The target was a DUF5615 domain-containing protein from Actinomycetota, with the sequence: MRLLLDANLSPRGVAVKLRASGHDVLALAEAPALEGLSDPQVLELATAEERVLVTRNSRDFAPLAREWAEAQRPHAGLILIWTLDHSRFAEIVVGIERYLERWPSQKQWRGLTVAF

The starting binder was a nanobody (VHH), numbered sequentially along its chain: EVQLVESGGGQVETGGSLRLSCQASGSISGIIFMAWFRQRPGKEREFVATILMKSNFETYGSSVKGRFTISRDNAKSTVYLQMNSLKPEDTAVYYCYALKGGTPSWGQGTQVTVSS

A model of the two together, with the target as the first chain:
């Protein structure tokens, strides 16, 4: 699965484990050439790259997802993390992987928003 | 292993143009994006432009937006930086950058000198 991890997700705690499971992960925390993107730009980037966006900044991204849905503009998939702080690496990875197992095809994620 | 070779640097007068090239070789499958950075005399290395290999999504540093254009050859792993309306403050060593799976690769750099 092609993923984009927002900057508030740990590269060592989350991205490395997802890559070990065979996912293609772009982690913004590892990409200085992509520093300073706004939340709308991060959603645009993930959508253009056909990557499921994973973020702990659910309060900012949930309204953006709603705006896109109202505009009939599908994103490439969005996983919102509401209840787990940054340091809960194993629980974050398990939660992400459970959704990826439920929808194992990249195209299934078009316009799909999920949360945990 | 990704190897990057820059070319196209040189001297140009203020207001002039140059085009830089960066050719990627080695294990180039799976490169997520390529980018240009620069290091001006006495300064830290700074972001110039990025292109995502799947979508051709482009981002630019604020000091170069509107003057520089990043592009790529779809048939080859080569990216270009078209630099227009050059100013003396654009004088720097320009470095090619590639990100694959969280692993960065850097070119050796090419000198650009803009004279008054």
């Amino acid at each position: 699965m092609r993923l984009l991890l927002d900057a508030n997700l740990s590269p060592r705690g989350v991205a490395v484990k997802l890559r070990a499971s065979g996912h293609d992960v772009l982690a913004l925390a590892e990409a200085p050439a992509l520093e300073g993107l706004s939340d709308p730009q991060v959603l645009e980037l993930a959508t253009a790259e056909e990557r499921v966006l994973v973020t702990r900044n659910s309060r900012d991204f949930a309204p953006l997802a709603r705006e896109w849905a109202e505009a009939q503009r599908p994103h490439a998939g969005l996983i919102l993390i509401w209840t787990l702080d940054h340091s809960r690496f194993a629980e974050i990875v398990v939660g992400i992987e459970r959704y990826l197992e439920r929808w194992p095809s990249q195209k299934q994620w078009r316009g799909l928003t999920v949360a945990f | 292993e990704v190897q990057l070779v820059e070319s196209g640097g040189g001297q140009v007068e203020t207001g002039g143009s140059l085009r830089l090239s960066c050719q990627a070789s080695g294990s180039i499958s799976g490169i997520i994006f390529m980018a240009w950075f620069r290091q001006r005399p006495g300064k830290e290395r700074e972001f110039v432009a990025t292109i995502l290999m799947k979508s051709n999504f482009e981002t630019y540093g604020s000091s170069v937006k509107g003057r520089f254009t990043i592009s790529r050859d779809n048939a080859k792993s080569t990216v270009y930086l078209q630099m227009n309306s050059l100013k003396p403050e654009d004088t720097a060593v320009y470095y090619c950058y590639a990100l694959k799976g969280g692993t960065p690769s850097w070119g050796q750099g090419t000198q650009v000198t803009v004279s008054s």

All structures and effects described here were predicted by a model rather than measured, and real binding may differ.

The first step, S55->F in the binder's CDR2, was disfavored by the calculation. The serine had rested against target helix residues A48 and E49, hydrogen bonding to E49 through both side chain and backbone. Phenylalanine, which has no hydroxyl, lay against target E44 and A48 in a shifted pose without those bonds. The added nonpolar surface apparently did not make up for them.

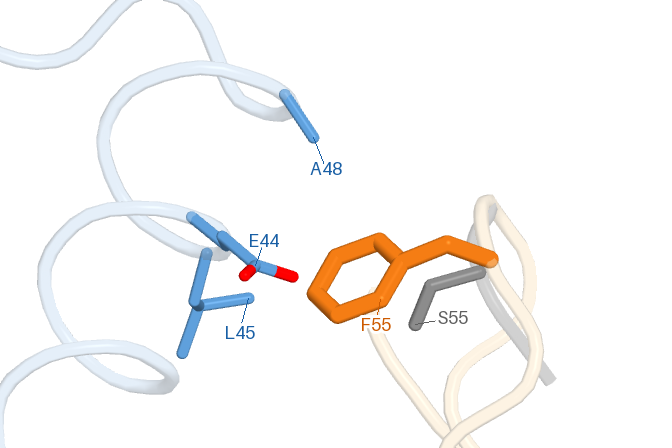
S55->F near target E44, L45 and A48, with the old binder laid onto the new pose, the old side chain in gray, the new one in orange and target residues in blue. The close-ups each come from a single predicted structure, whose polar contacts are dashed; the text counts only contacts that most of the models share.

With S55->N, predicted affinity fell sharply. The model could not place the binder reliably, so no new contacts could be read. Asparagine can hydrogen bond but is longer than serine, which suggested that size and geometry mattered beside target E49 as well as polarity.

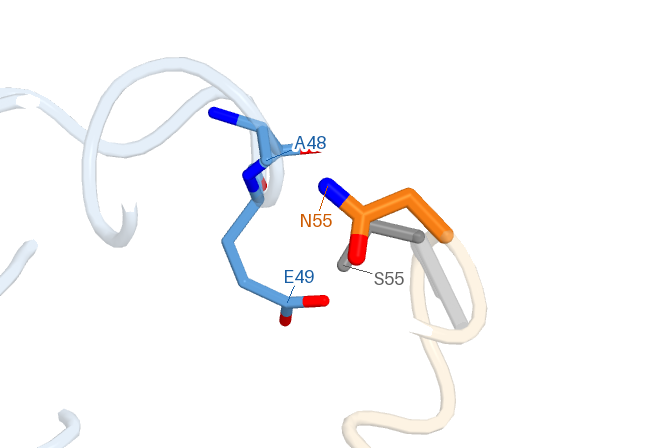
S55->N overlaid on the earlier pose, with target A48 and E49.

Combining I32->M in CDR1 with L52->R in CDR2 made the design much less likely to bind, by the model. Binder I32 had touched L26 on a target strand, and L52 had touched helix residues L45 and E49. The variant had no dependable pose, and this step could not separate the effects of the two mutations.

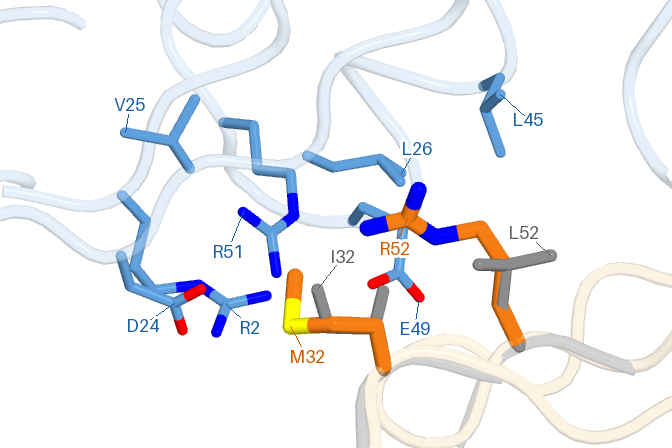
I32->M and L52->R overlaid on the earlier pose, near target R2, L26, L45 and E49.

The CDR2 mutation F57->I left predicted affinity essentially unchanged. Isoleucine lay against target L45 as phenylalanine had, so this hydrophobic contact did not seem to need an aromatic ring. The starting design remained the running best.

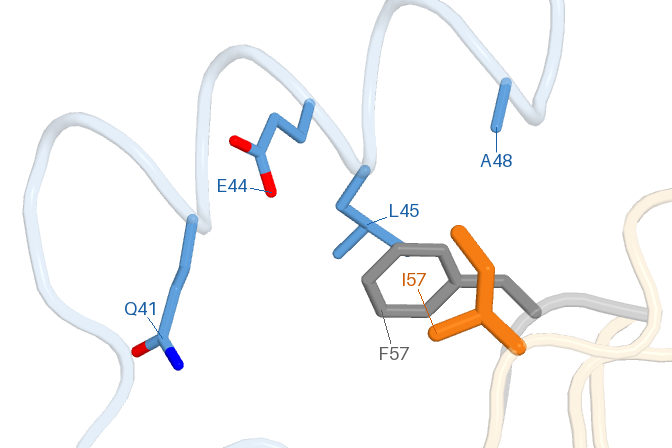
F57->I with target Q41, E44, L45 and A48.

The predicted effect of T50->W, also in CDR2, was strongly negative. Threonine had hydrogen bonded to the backbone of A33 in a target loop, whereas the tryptophan variant could not be positioned with confidence. The large indole probably could not reproduce the close fit of a small hydroxyl-bearing residue.

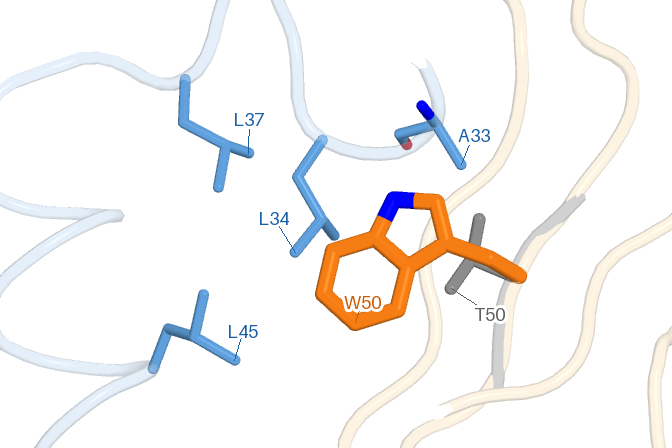
T50->W overlaid on the earlier pose, with target A33, L34, L37 and L45.

The calculation strongly disfavored S55->R. A positive charge might seem suited to target E49, but the serine's hydrogen-bonded arrangement gave way to an uncertain pose. Complementary charge appeared to be no substitute for a short side chain.

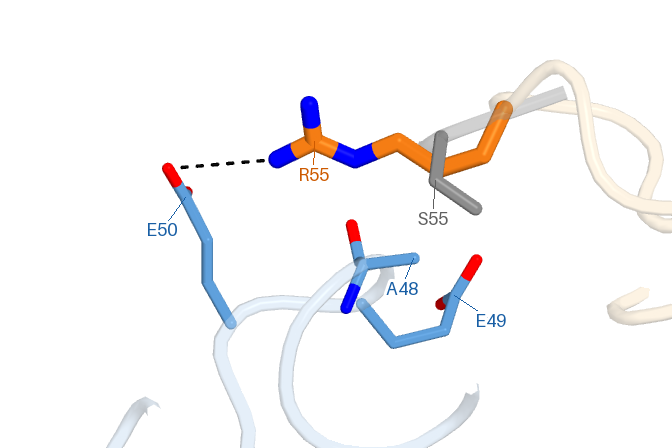
S55->R with target A48, E49 and E50.

In CDR1, F33->W made the modelled interaction much weaker. The binder's phenylalanine had nestled against target loop residues A31, A33 and L34, and with tryptophan no reliable complex emerged. The larger ring system may have exceeded the room beside this loop.

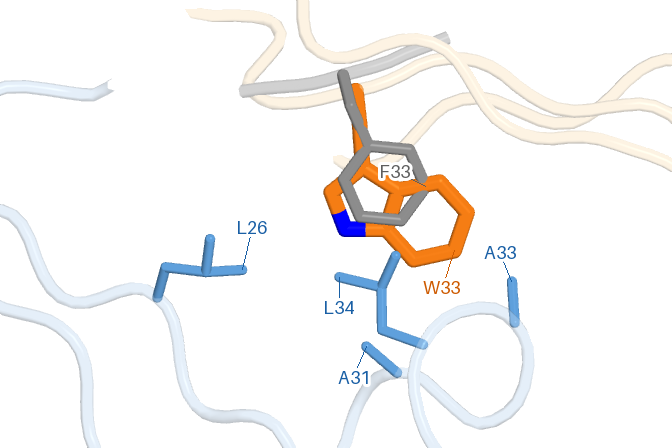
Binder F33->W with target L26, A31, A33 and L34.

Predicted affinity rose with G102->R in CDR3. Glycine had only grazed target R19 and E30, while arginine lay against the helix residue R19. Elsewhere, binder T59 gained contact with target L37, and S55 stopped packing against target E49 but kept its hydrogen bonds. Arginines can stack despite their like charges, so the added contact may have outweighed the repulsion. This variant became the running best.

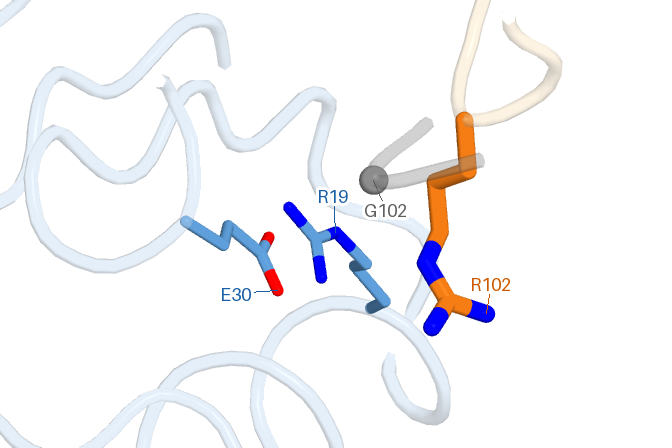
G102->R with target R19 and E30.

On that background, T50->M weakened the modelled interaction. In the running best, threonine both hydrogen bonded to the target A33 backbone and touched L34. Methionine lost the bond and only brushed target L34, L37 and L45. The pose shifted, drawing binder F33 and F47 off target A33, and new contacts, including a backbone hydrogen bond from binder Y60 to target Q41, evidently did not compensate.

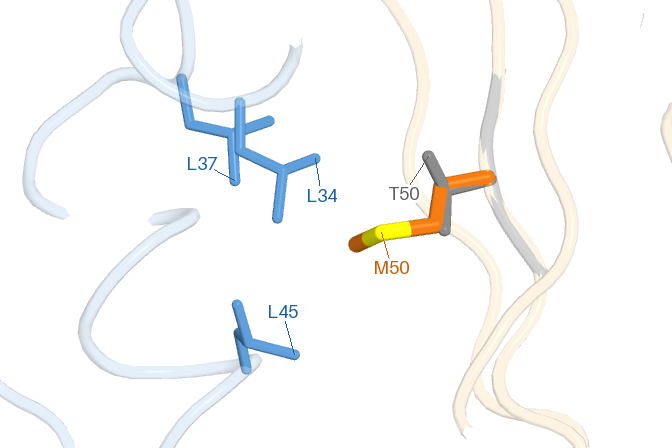
T50->M with target L34, L37 and L45, the old binder laid onto the new pose.

The next step, L52->Q, had a large negative predicted effect. Leucine's contacts with target L45 and E49 were replaced by no arrangement the model could settle on. Since glutamine is similar in size but polar, the site probably called for a hydrophobic residue.

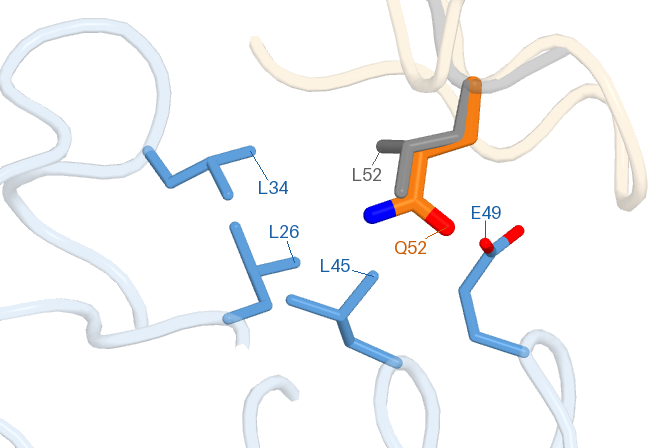
L52->Q overlaid on the earlier pose, with target L26, L34, L45 and E49.

Tried alone, L52->R also left the binder far less likely to bind, by the model. Its placement was again uncertain, despite the nearby negative charge of target E49. A charged group would plausibly be costly against target L45, and this mutation could have sufficed to explain the earlier paired result.

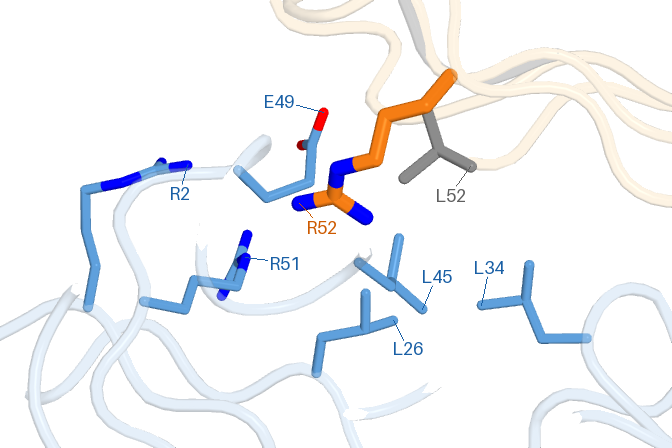
L52->R overlaid on the earlier pose, near target L26, L34, L45 and E49.

With T50->S, predicted affinity dropped steeply. Serine kept the hydrogen bond to the target A33 backbone but lost the contact with L34, and binder F37 came away from target P32. Threonine's methyl group therefore seemed to matter alongside its hydroxyl, although these modest changes did not fully explain so large a fall.

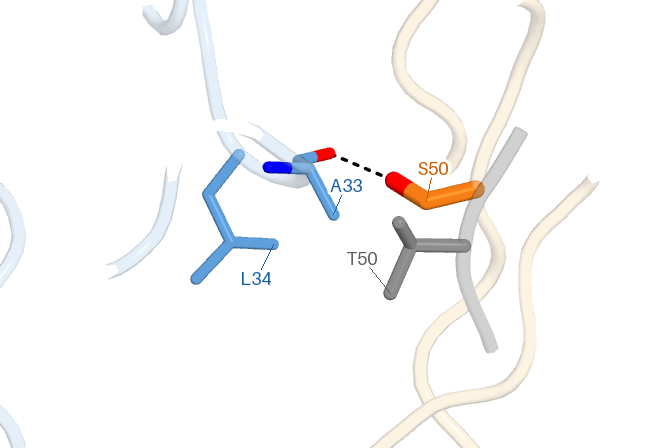
T50->S with target A33 and L34.

S55->R was then repeated with binder R102 present, and the calculation again strongly disfavored it. Where serine had bonded to target E49, arginine gave no trustworthy pose. The change in CDR3 had apparently made this position no more tolerant.

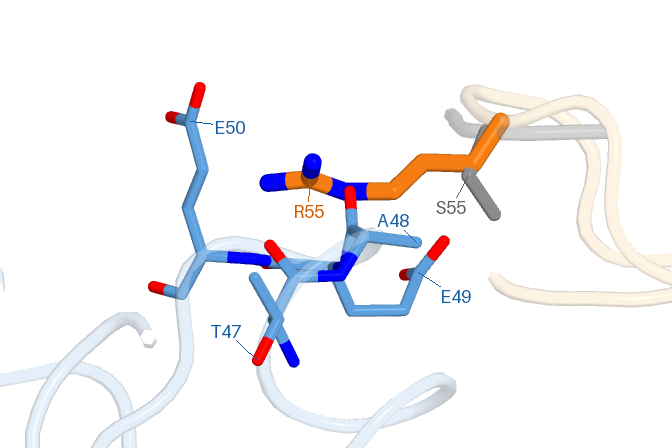
S55->R overlaid on the earlier pose, with target T47, A48, E49 and E50.

The modelled interaction grew stronger with K54->R in CDR2. Both residues formed a salt bridge with target E50 and lay against R2 and E49. Arginine gave up the packing against E50 and brought its charge near target R2, while binder F37 lost contact with target P32. These changes offered no clear reason for the gain. R54 was carried forward with R102.

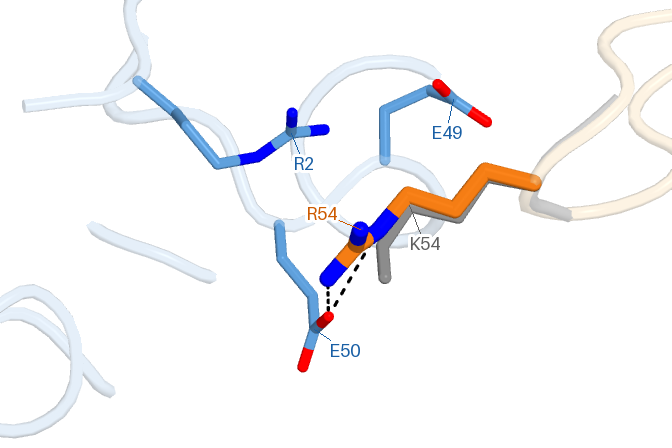
K54->R with target R2, E49 and E50.

L52->F was favored by the calculation and joined the running best. Phenylalanine kept leucine's contacts with target L45 and E49 and also reached L26 and L34. The ring thus spanned leucines from a strand, a loop and a helix, consistent with a hydrophobic patch that had suited neither glutamine nor arginine.

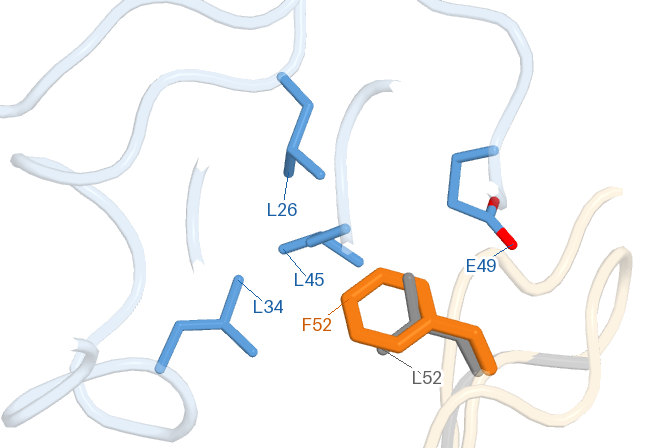
L52->F with target L26, L34, L45 and E49.

Together, the CDR1 mutations I32->L and F33->L had a positive predicted effect. Binder I32 had by then been only skimming target L26, whereas L32 sat against it. Binder L33 kept the phenylalanine's contacts with target A33 and L34, and Y97 in CDR3 gained contact with A33. The pair may have fitted more closely, but neither mutation could be credited alone. Both were retained.

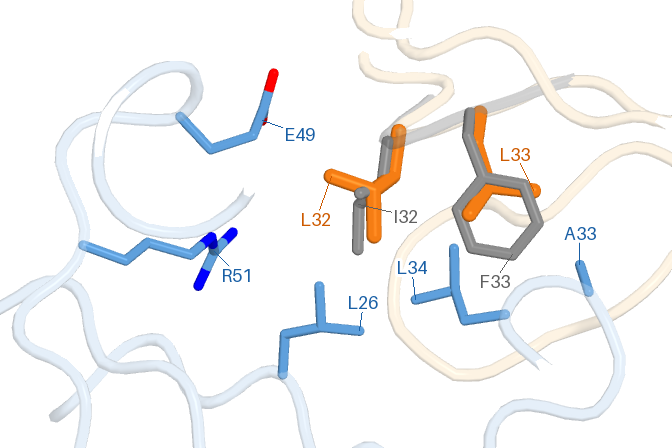
Binder I32->L and F33->L with target L26, A33, L34, E49 and R51.

A35->M, also in CDR1, greatly lowered predicted affinity. Alanine had scarcely reached target A33, and methionine pressed against both A33 and L34. However, binder T50 lost its hydrogen bond to the target backbone, binder L33 left target L34, and binder F37 left target P32. The longer side chain seemed to gain its contacts by displacing more useful ones.

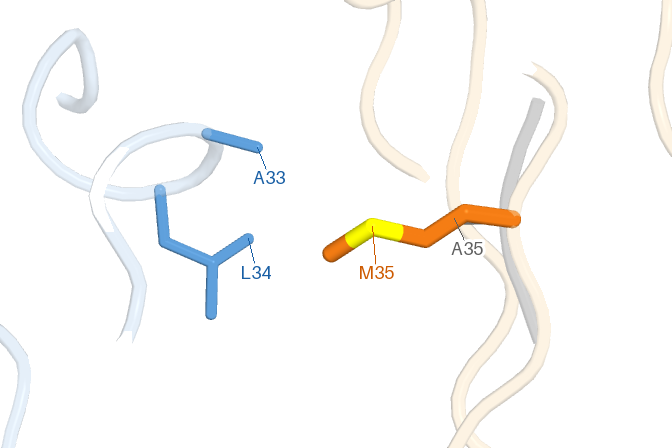
A35->M with target A33 and L34.

The reversion R54->K made no appreciable difference to the modelled interaction. Lysine preserved the salt bridge with target E50 but lacked arginine's packing against R2 and E49. Arginine's earlier advantage may therefore have depended on its surroundings. The running best kept R54.

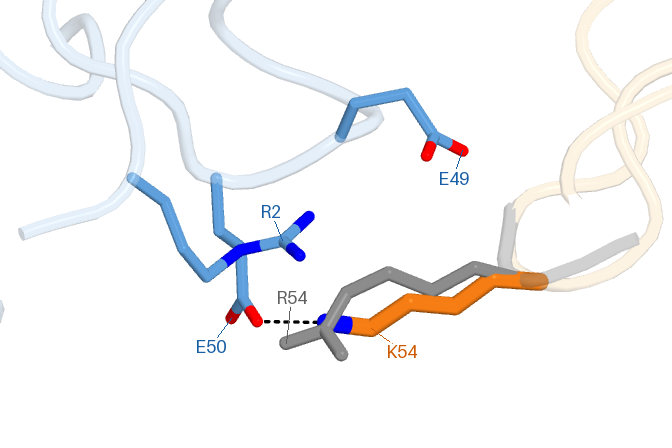
R54->K with target R2, E49 and E50.

S55->P made binding less likely, by the model. Proline lay against target E44, L45 and A48, but it has neither a hydroxyl nor a backbone NH, and the hydrogen bonds to E49 disappeared. Binder F52 also lost contact with target L26 and E49. As with phenylalanine at position 55, new packing apparently could not replace serine's bonds.

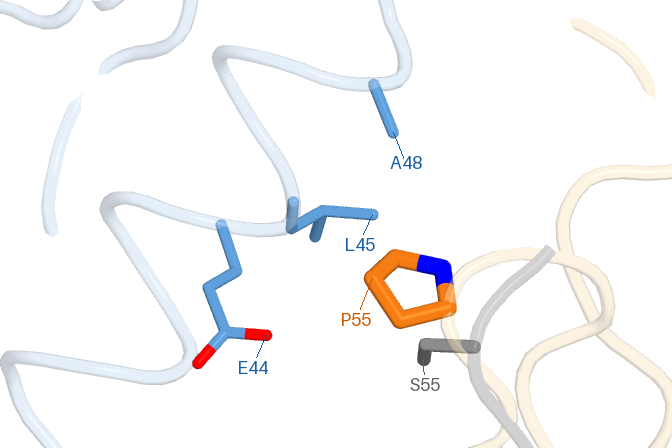
S55->P with target E44, L45 and A48, the old binder laid onto the new pose.

The best design overall carried I32->L, F33->L, L52->F, K54->R and G102->R. It was strongly favored over the start by the calculation, and its interface was predicted with confidence. Its sequence was: EVQLVESGGGQVETGGSLRLSCQASGSISGILLMAWFRQRPGKEREFVATIFMRSNFETYGSSVKGRFTISRDNAKSTVYLQMNSLKPEDTAVYYCYALKGRTPSWGQGTQVTVSS

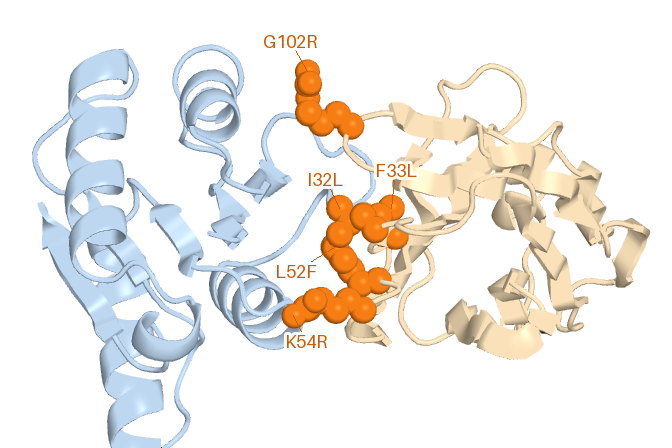
The final complex, with the target in pale blue, the binder in pale orange and the side chains that differ from the start as orange spheres.

Against this target, the predictions favored a binder that covered the hydrophobic surface of target L26, L34 and L45 while keeping closely fitted polar contacts around it. CDR2 carried much of the interface. Binder position 52 did best with phenylalanine, and position 57 accepted either phenylalanine or isoleucine against target L45. Threonine was preferred at binder position 50, bonding to the target A33 backbone, and serine at 55, bonding to target E49; every replacement tried at either site was disfavored. At binder position 54, arginine or lysine supplied the salt bridge to target E50, with arginine doing at least as well.

Outside CDR2, the model favored leucines at binder positions 32 and 33 as a pair, and arginine at 102 against target R19, while binder F37, F47 and Y97 lay against the target loop around A33. The changes to avoid, by these predictions, were polar or charged residues at binder position 52, added bulk at 33, 35 or 50, and trading the hydrogen bonds of T50 or S55 for more nonpolar contact.